The surface this nanobody covered on Endonuclease III, a DNA repair enzyme from the TACK group of archaea, was a patch of helices and loops rich in lysine and arginine, with a few hydrophobic and acidic side chains among them.

Target sequence: MSLPGIGPKTADILLLFCAGKPVLPVDTHVNRVSKRLGLVSLDDKDYDSIRMKLEGLYAPEDYFAVHMLFIALGRKYCKALKPLCNLCPLNGLCPSAKF

Starting nanobody: EVKLVESGGGLVQPGGSLRLSCAASGSSLPIDLMGWYRQTPGKQRDLVADIDIYGFTDYGDSVKGRFTISRDNTKNTVYLQMNSLKPEDTAVYYCYGENSIGNHYWGQGTQVTVSS

Here is the predicted structure of the unmutated complex.
């Protein structure tokens, strides 16, 4: 595996998936979904700030599941363009839901 | 400064194939989601296909089974193999990228024309 382009998100993915370390990596789906759900400020543009905020909301043993569930939600329903809020299982709780 | 550069568009007859490429450069953060949207005049851009860094894909309904998206993370490049092309596939195809903190990037677009 090449090392060029290794940044803090890539390091966090390696720590979580390979080393079992208690981190909650932020990818595009995690960022978008957590902001739309009101868990992180929409104007936060700092990767480490977003990650630490989310880590503060969940127990470390849940980080992997939360990460994967945000990704699944973002891929299937909470899309960047034309979100499918009418089909989203969290639409009753989401402050950003649009029908 | 992030730059998305498309290539591979052109004119093809119905039933033919094309392969689009999109290379990304200039990002200090990984571009987690890459893919293509397409646009015909007077309409909004519609999803064609996307792929994330885990290899998960999504396709627009009209292209499922005919188009295949793939990704080479070592080259920061995404590919769209377009088979069994139809006149309805004629559009400008835009490369799209989204990084881990929500920045969105678009290429300049490449024309695909399916006509006899």
């Amino acid at each position: 595996m090449s090392l060029p382009g290794i940044g803090p998100k890539t390091a966090d993915i390696l720590l979580l998936f390979c080393a079992g370390k208690p981190v909650l990596p932020v990818d595009t789906h995690v960022n978008r979904v957590s902001k739309r759900l009101g868990l992180v400020s929409l104007d936060d543009k700092d990767y480490d700030s977003i990650r630490m905020k989310l880590e503060g909301l969940y127990a470390p043993e849940d980080y992997f599941a939360v990460h994967m569930l945000f990704i699944a939600l973002g891929r299937k329903y909470c899309k960047a363009l034309k979100p499918l809020c009418n089909l989203c299982p969290l639409n009753g709780l989401c402050p950003s839901a649009k029908f | 400064e992030v730059k998305l550069v498309e290539s591979g568009g052109g004119l093809v007859q119905p039933g033919g194939s094309l392969r689009l490429s999109c290379a990304a450069s200039g990002s200090s953060l990984p571009i987690d989601l890459m893919g293509w949207y397409r646009q015909t005049p007077g309409k909004q851009r519609d999803l064609v296909a996307d792929i994330d860094i885990y290899g998960f894909t999504d396709y627009g309904d009209s292209v499922k089974g005919r188009f295949t998206i793939s990704r080479d993370n070592t080259k920061n490049t995404v590919y769209l193999q377009m088979n069994s092309l139809k006149p309805e596939d004629t559009a400008v195809y835009y490369c799209y990228g989204e990084n881990s903190i929500g920045n969105h990037y678009w290429g300049q677009g490449t024309q695909v024309t399916v006509s006899s």

All structures and outcomes here came from computation, and none was checked by experiment. Each mutant was built on the best design so far, called the reference, and compared with it. Numbering is sequential along each chain rather than by an antibody scheme, and residues belong to the nanobody unless marked as the target's.

Phe56Ser + Asp58Phe, in CDR2, underperformed the starting design in silico. Phe56 had rested against target Arg75 and hydrogen-bonded to it through the backbone, while Asp58 had formed a salt bridge with target Lys79. The mutant could not be placed reliably on the target, and losing either the ring or the charge might have been responsible.

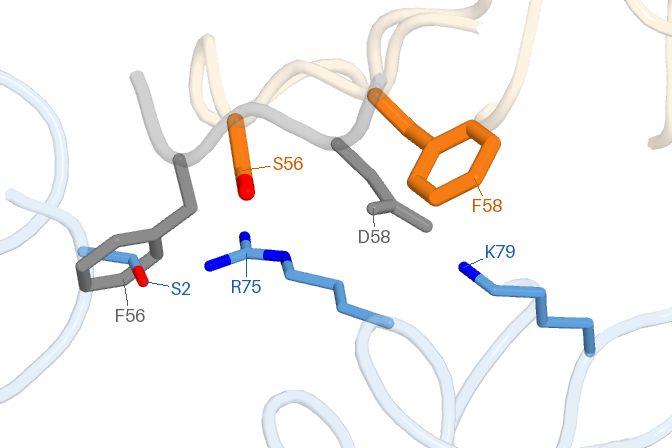
Phe56Ser + Asp58Phe near target Arg75 and Lys79, with old side chains in gray, new ones in orange and target residues in blue. Here and below, any dashes link polar atoms that lie close in one sampled model; the text follows the consensus of the predictions, so the two can differ.

Pro30Gln + Asp32Leu, in CDR1, was predicted to be harmful. Pro30 had only grazed target Thr10, but Asp32 had paired with target Lys9, touched target Asp27 and Thr28, and hydrogen-bonded to the latter's backbone. A leucine side chain could supply neither polar interaction, though without a dependable model of the complex the cause remained open.

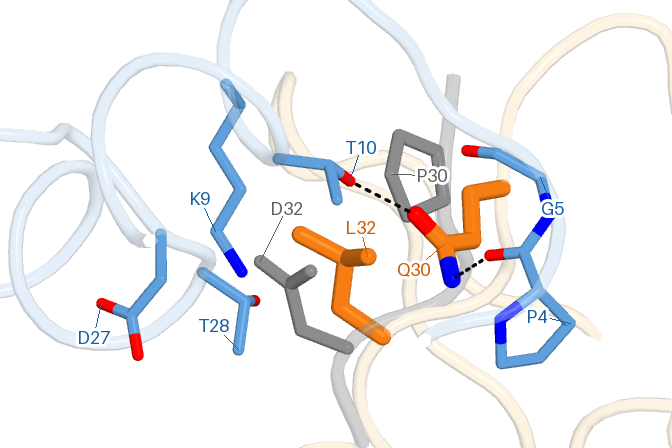
Pro30Gln + Asp32Leu with target Lys9, Thr10, Asp27 and Thr28.

Asp32Thr was predicted to be harmless but no improvement, so the reference stayed. Threonine kept the contact with target Asp27 and the hydrogen bond to target Thr28. The salt bridge to target Lys9 disappeared, as did contacts elsewhere with target His29, Leu81 and Lys82. A small hydrogen-bonding side chain seemed sufficient here.

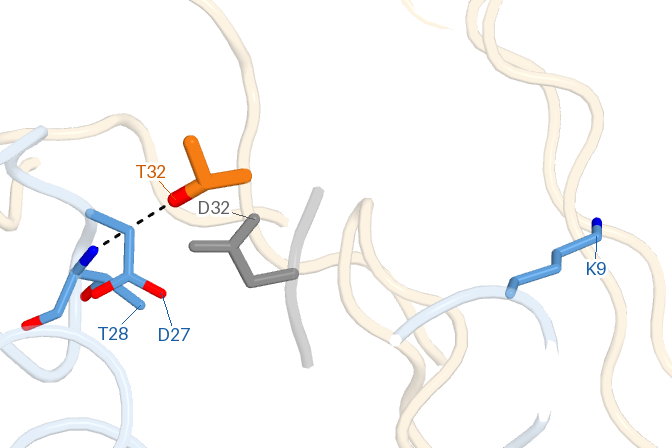
Asp32Thr beside target Lys9, Asp27 and Thr28.

Ile53Tyr + Ile101Val outperformed the starting design in silico and became the reference. In CDR2, Tyr53 kept isoleucine's contact with target Lys9, reached target Ile13 and hydrogen-bonded to target Thr10. In CDR3, Val101 still lay against target Lys45 and Tyr47, adding contact with target Ile50 and backbone hydrogen bonds to target Lys35 and Lys45. Asn103 also gained a hydrogen bond to target Lys45. The shorter valine may have let the loop settle closer, but either substitution could have supplied the benefit.

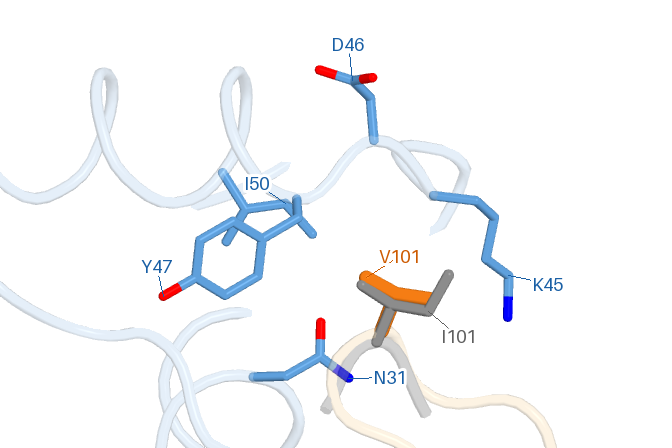
Ile101Val among target Lys45, Tyr47 and Ile50.

Asn99Leu + Val101Asp was about level with the reference by the score and was not kept. Leu99 preserved the backbone hydrogen bond to target Thr28, whereas Asp101 lost valine's contacts and only brushed target Asn31. The nanobody shifted, gaining contacts with target His67, Met68 and Lys82 that may have offset the losses.

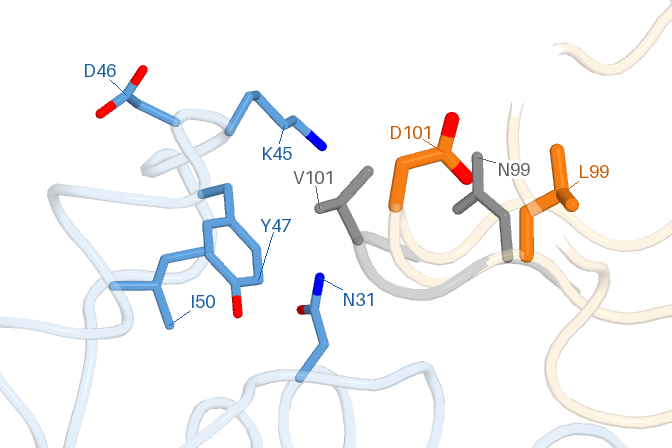
Asn99Leu + Val101Asp with target Asn31, Lys45, Tyr47 and Ile50.

Asp58Phe + Gly102Asp was far inferior by the score, and no trustworthy arrangement of the complex emerged. Phe58 removed the charge that had paired with target Lys79. Gly102 had sat just within reach of target Asn31 and Lys45, where adding a side chain could have crowded or strained the loop.

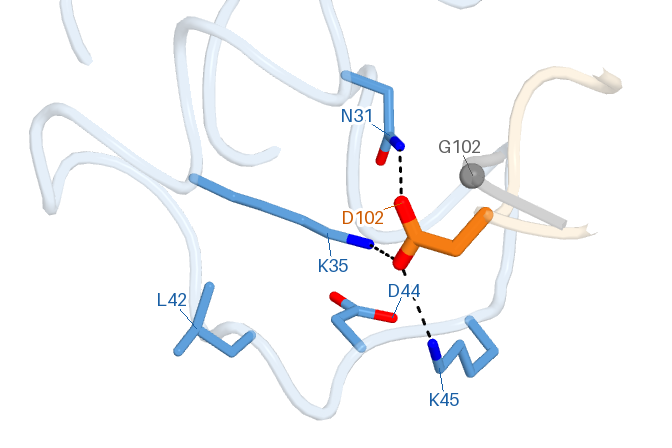
Gly102Asp near target Asn31, Lys35, Asp44 and Lys45.

Thr57Tyr, in CDR2, made little difference in silico and was not carried forward. The backbone hydrogen bond to target Arg75 gave way to a glancing contact, and framework Asp46 lost its salt bridge to target Lys82. New packing of Tyr54 against target His67 and Phe56 against target Met68 perhaps compensated.

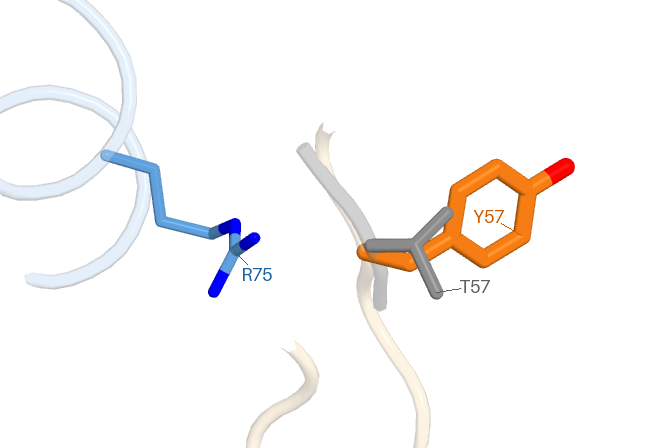
Thr57Tyr beside target Arg75.

Tyr54Asp was predicted to be helpful and joined the reference. This CDR2 tyrosine had lain against target Ile13, Phe17 and Ile71 and hydrogen-bonded to target His67. Aspartate instead formed salt bridges with target Lys9 and Arg75. Asp32 lost its own bridge to target Lys9 but also its closeness to the like-charged target Asp27, and Phe56 lost its backbone bond to target Arg75. Matching the local positive charge was apparently worth more than the aromatic packing.

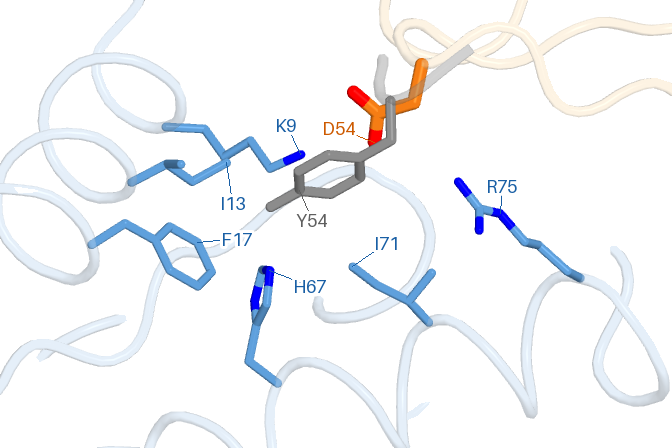
Tyr54Asp with target Lys9, Ile13, Phe17, His67, Ile71 and Arg75.

Asn99Asp + Ser100His, in CDR3, was superior by the score, and both substitutions were carried forward. Asp99 kept the backbone hydrogen bond to target Thr28, and His100 extended serine's contact with target Asp27 to target Tyr47. Glu98 gained a backbone bond to target Thr28, while Gly102 lost one to target Lys45. The larger ring or the extra negative charge near a basic surface could have helped, but neither was tested alone.

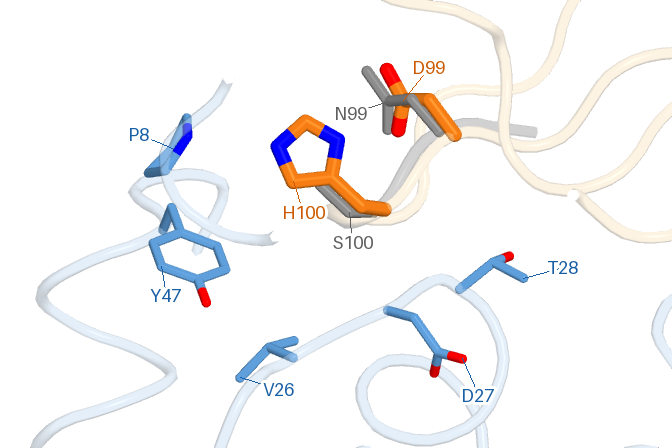
Asn99Asp + Ser100His near target Asp27, Thr28 and Tyr47.

Phe56Gln + Val101Tyr underperformed the new reference by a wide margin in silico. Gln56 still lay against target Arg75 and added a backbone bond to it. Tyr101, however, exchanged valine's fit against target Lys45, Tyr47 and Ile50 and its backbone bond to target Lys35 for marginal contacts. Asn103 also let go of target Lys45. The contacts suggested that tyrosine was too bulky, although Gln56 could have contributed.

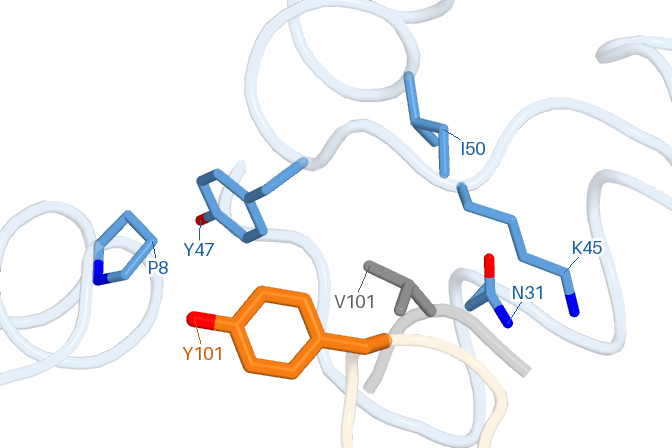
Val101Tyr among target Pro8, Asn31, Lys45, Tyr47 and Ile50.

Phe56Ile + Asp58Gly was predicted to be very harmful. Isoleucine maintained the contact with target Arg75, but Gly58 lost the salt bridge to target Lys79 and found no lasting partner. That loss, perhaps with glycine's added flexibility, was a plausible cause, though Asp58 was never replaced on its own.

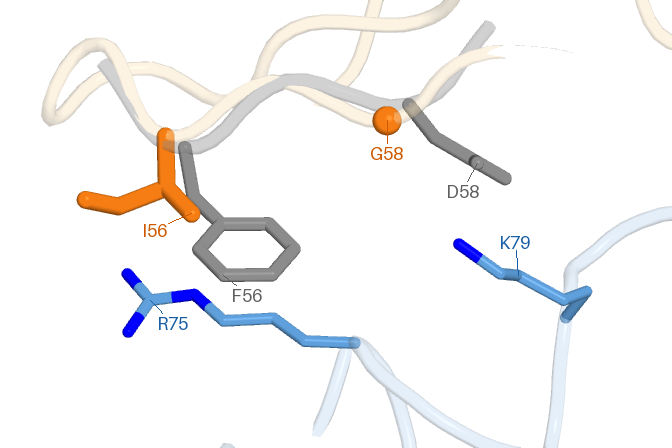
Phe56Ile + Asp58Gly beside target Arg75 and Lys79.

Asp54Leu + Tyr96Leu came out far inferior by the score. Asp54 had paired with target Arg75, and Tyr96, at the base of CDR3, had covered target Ala80 and Leu81. Neither leucine engaged the target consistently. New contacts from Asp32 and Tyr53 apparently could not make up for the missing charge and ring.

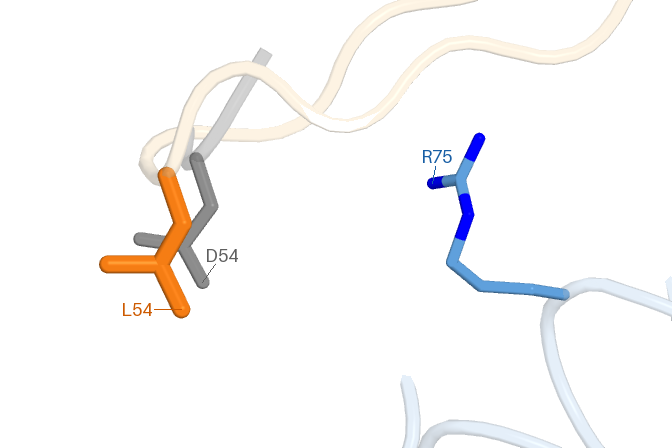
Asp54Leu next to target Arg75.

Leu33His + Asn103Asp strongly underperformed in silico. In CDR1, His33 made firmer contact with target Thr28 than leucine had, and in CDR3, Asp103 turned a hydrogen bond with target Lys45 into a salt bridge. Glu98 lost its backbone bond to target Thr28, but the contacts did not readily explain so large a drop.

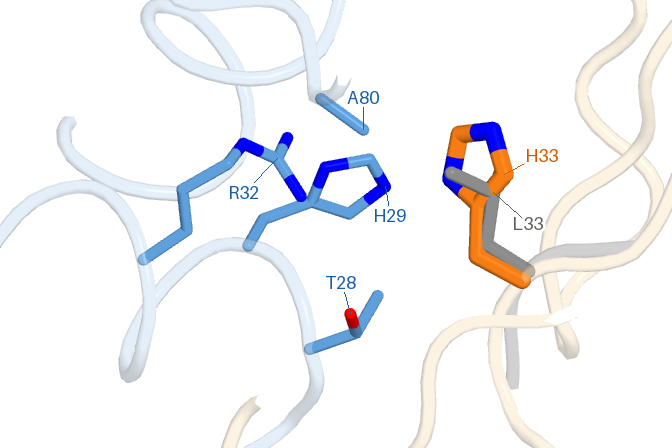
Leu33His with target Thr28, His29, Arg32 and Ala80.

For Asp54Tyr + Val101Ile, a return to two starting residues, the predicted harm was large. Tyr54 touched target Ile71 in place of the salt bridge to target Arg75. Ile101 kept its contacts with target Lys35 and Lys45 but lost those with target Tyr47 and Ile50. This agreed with the earlier gain from Asp54 and hinted that even one extra carbon at position 101 disturbed the fit.

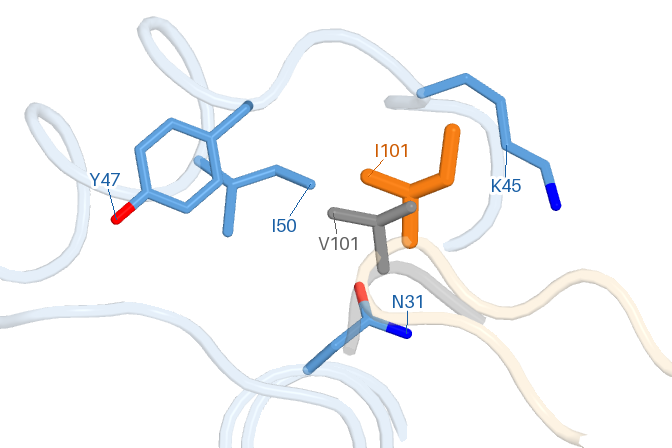
Val101Ile among target Asn31, Lys45, Tyr47 and Ile50.

Leu29Ile, in CDR1, was predicted to be neutral and left the reference unchanged. Both isomers rested against target Gly7, so the position of the side-chain branch seemed unimportant.

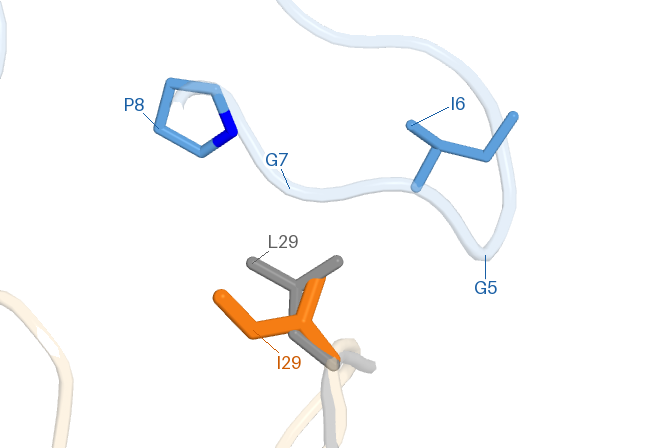
Leu29Ile beside target Gly5, Ile6, Gly7 and Pro8.

Val101His was far inferior to the reference by the score. Histidine kept the backbone bond to target Lys35 and hydrogen-bonded to the backbone of target Lys45, but lost valine's packing against target Lys45, Tyr47 and Ile50. Tyr96 also came away from target Leu81. As a lone substitution, it gave the clearest sign that a larger, polar ring suited this site poorly.

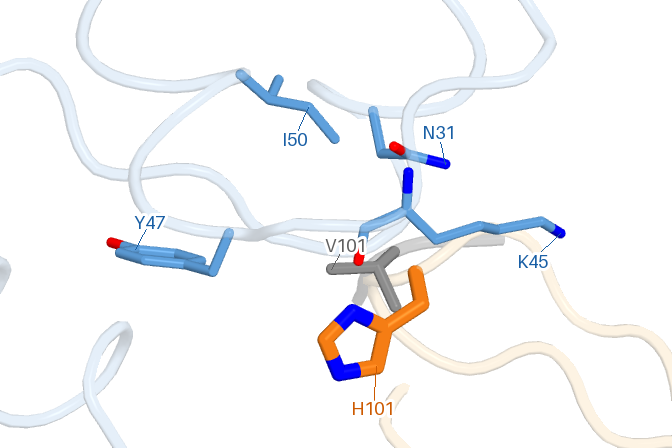
Val101His among target Asn31, Lys45, Tyr47 and Ile50.

The best design overall carried Ile53Tyr + Tyr54Asp + Asn99Asp + Ser100His + Ile101Val. It far outperformed the starting nanobody in silico, and its interface was predicted with confidence.

Final sequence: EVKLVESGGGLVQPGGSLRLSCAASGSSLPIDLMGWYRQTPGKQRDLVADIDYDGFTDYGDSVKGRFTISRDNTKNTVYLQMNSLKPEDTAVYYCYGEDHVGNHYWGQGTQVTVSS

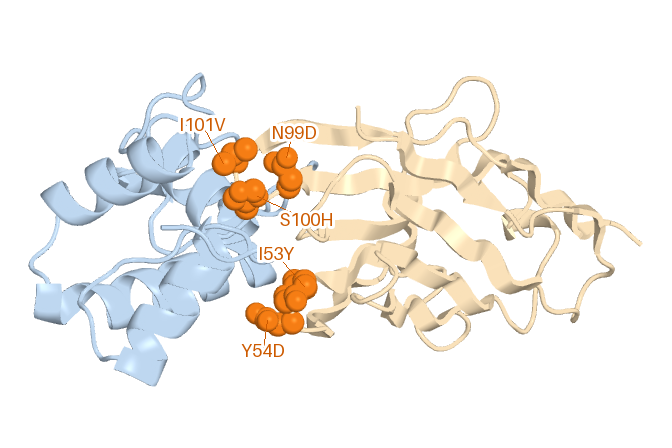
The whole final complex, with the target in pale blue, the nanobody in pale orange and the side chains that differ from the start as orange spheres.

The predictions favored a binder that met this target's positive charges with well-placed acids: Asp52 and Asp54 at target Arg75, Asp58 at target Lys79, Glu98 at target Arg32 and, more dispensably, Asp46 at target Lys82. Rings supplied much of the packing, with Phe56 along target Arg75, His100 against target Asp27 and Tyr47, and Tyr37, Tyr96 and Trp106 around target Leu81. Of these choices, only Asp54 was isolated by a single substitution. Compact Val101 fitted against target Lys45, Tyr47 and Ile50, while target Thr28 was held by the backbone of residues 98 and 99 and a small polar side chain at position 32.

The predictions disfavored larger residues at position 101 and every mutant that removed the acid at position 54 or 58. Extra negative charge was no general remedy, since mutants carrying aspartate at position 102 or 103 did far worse, although each included a second substitution.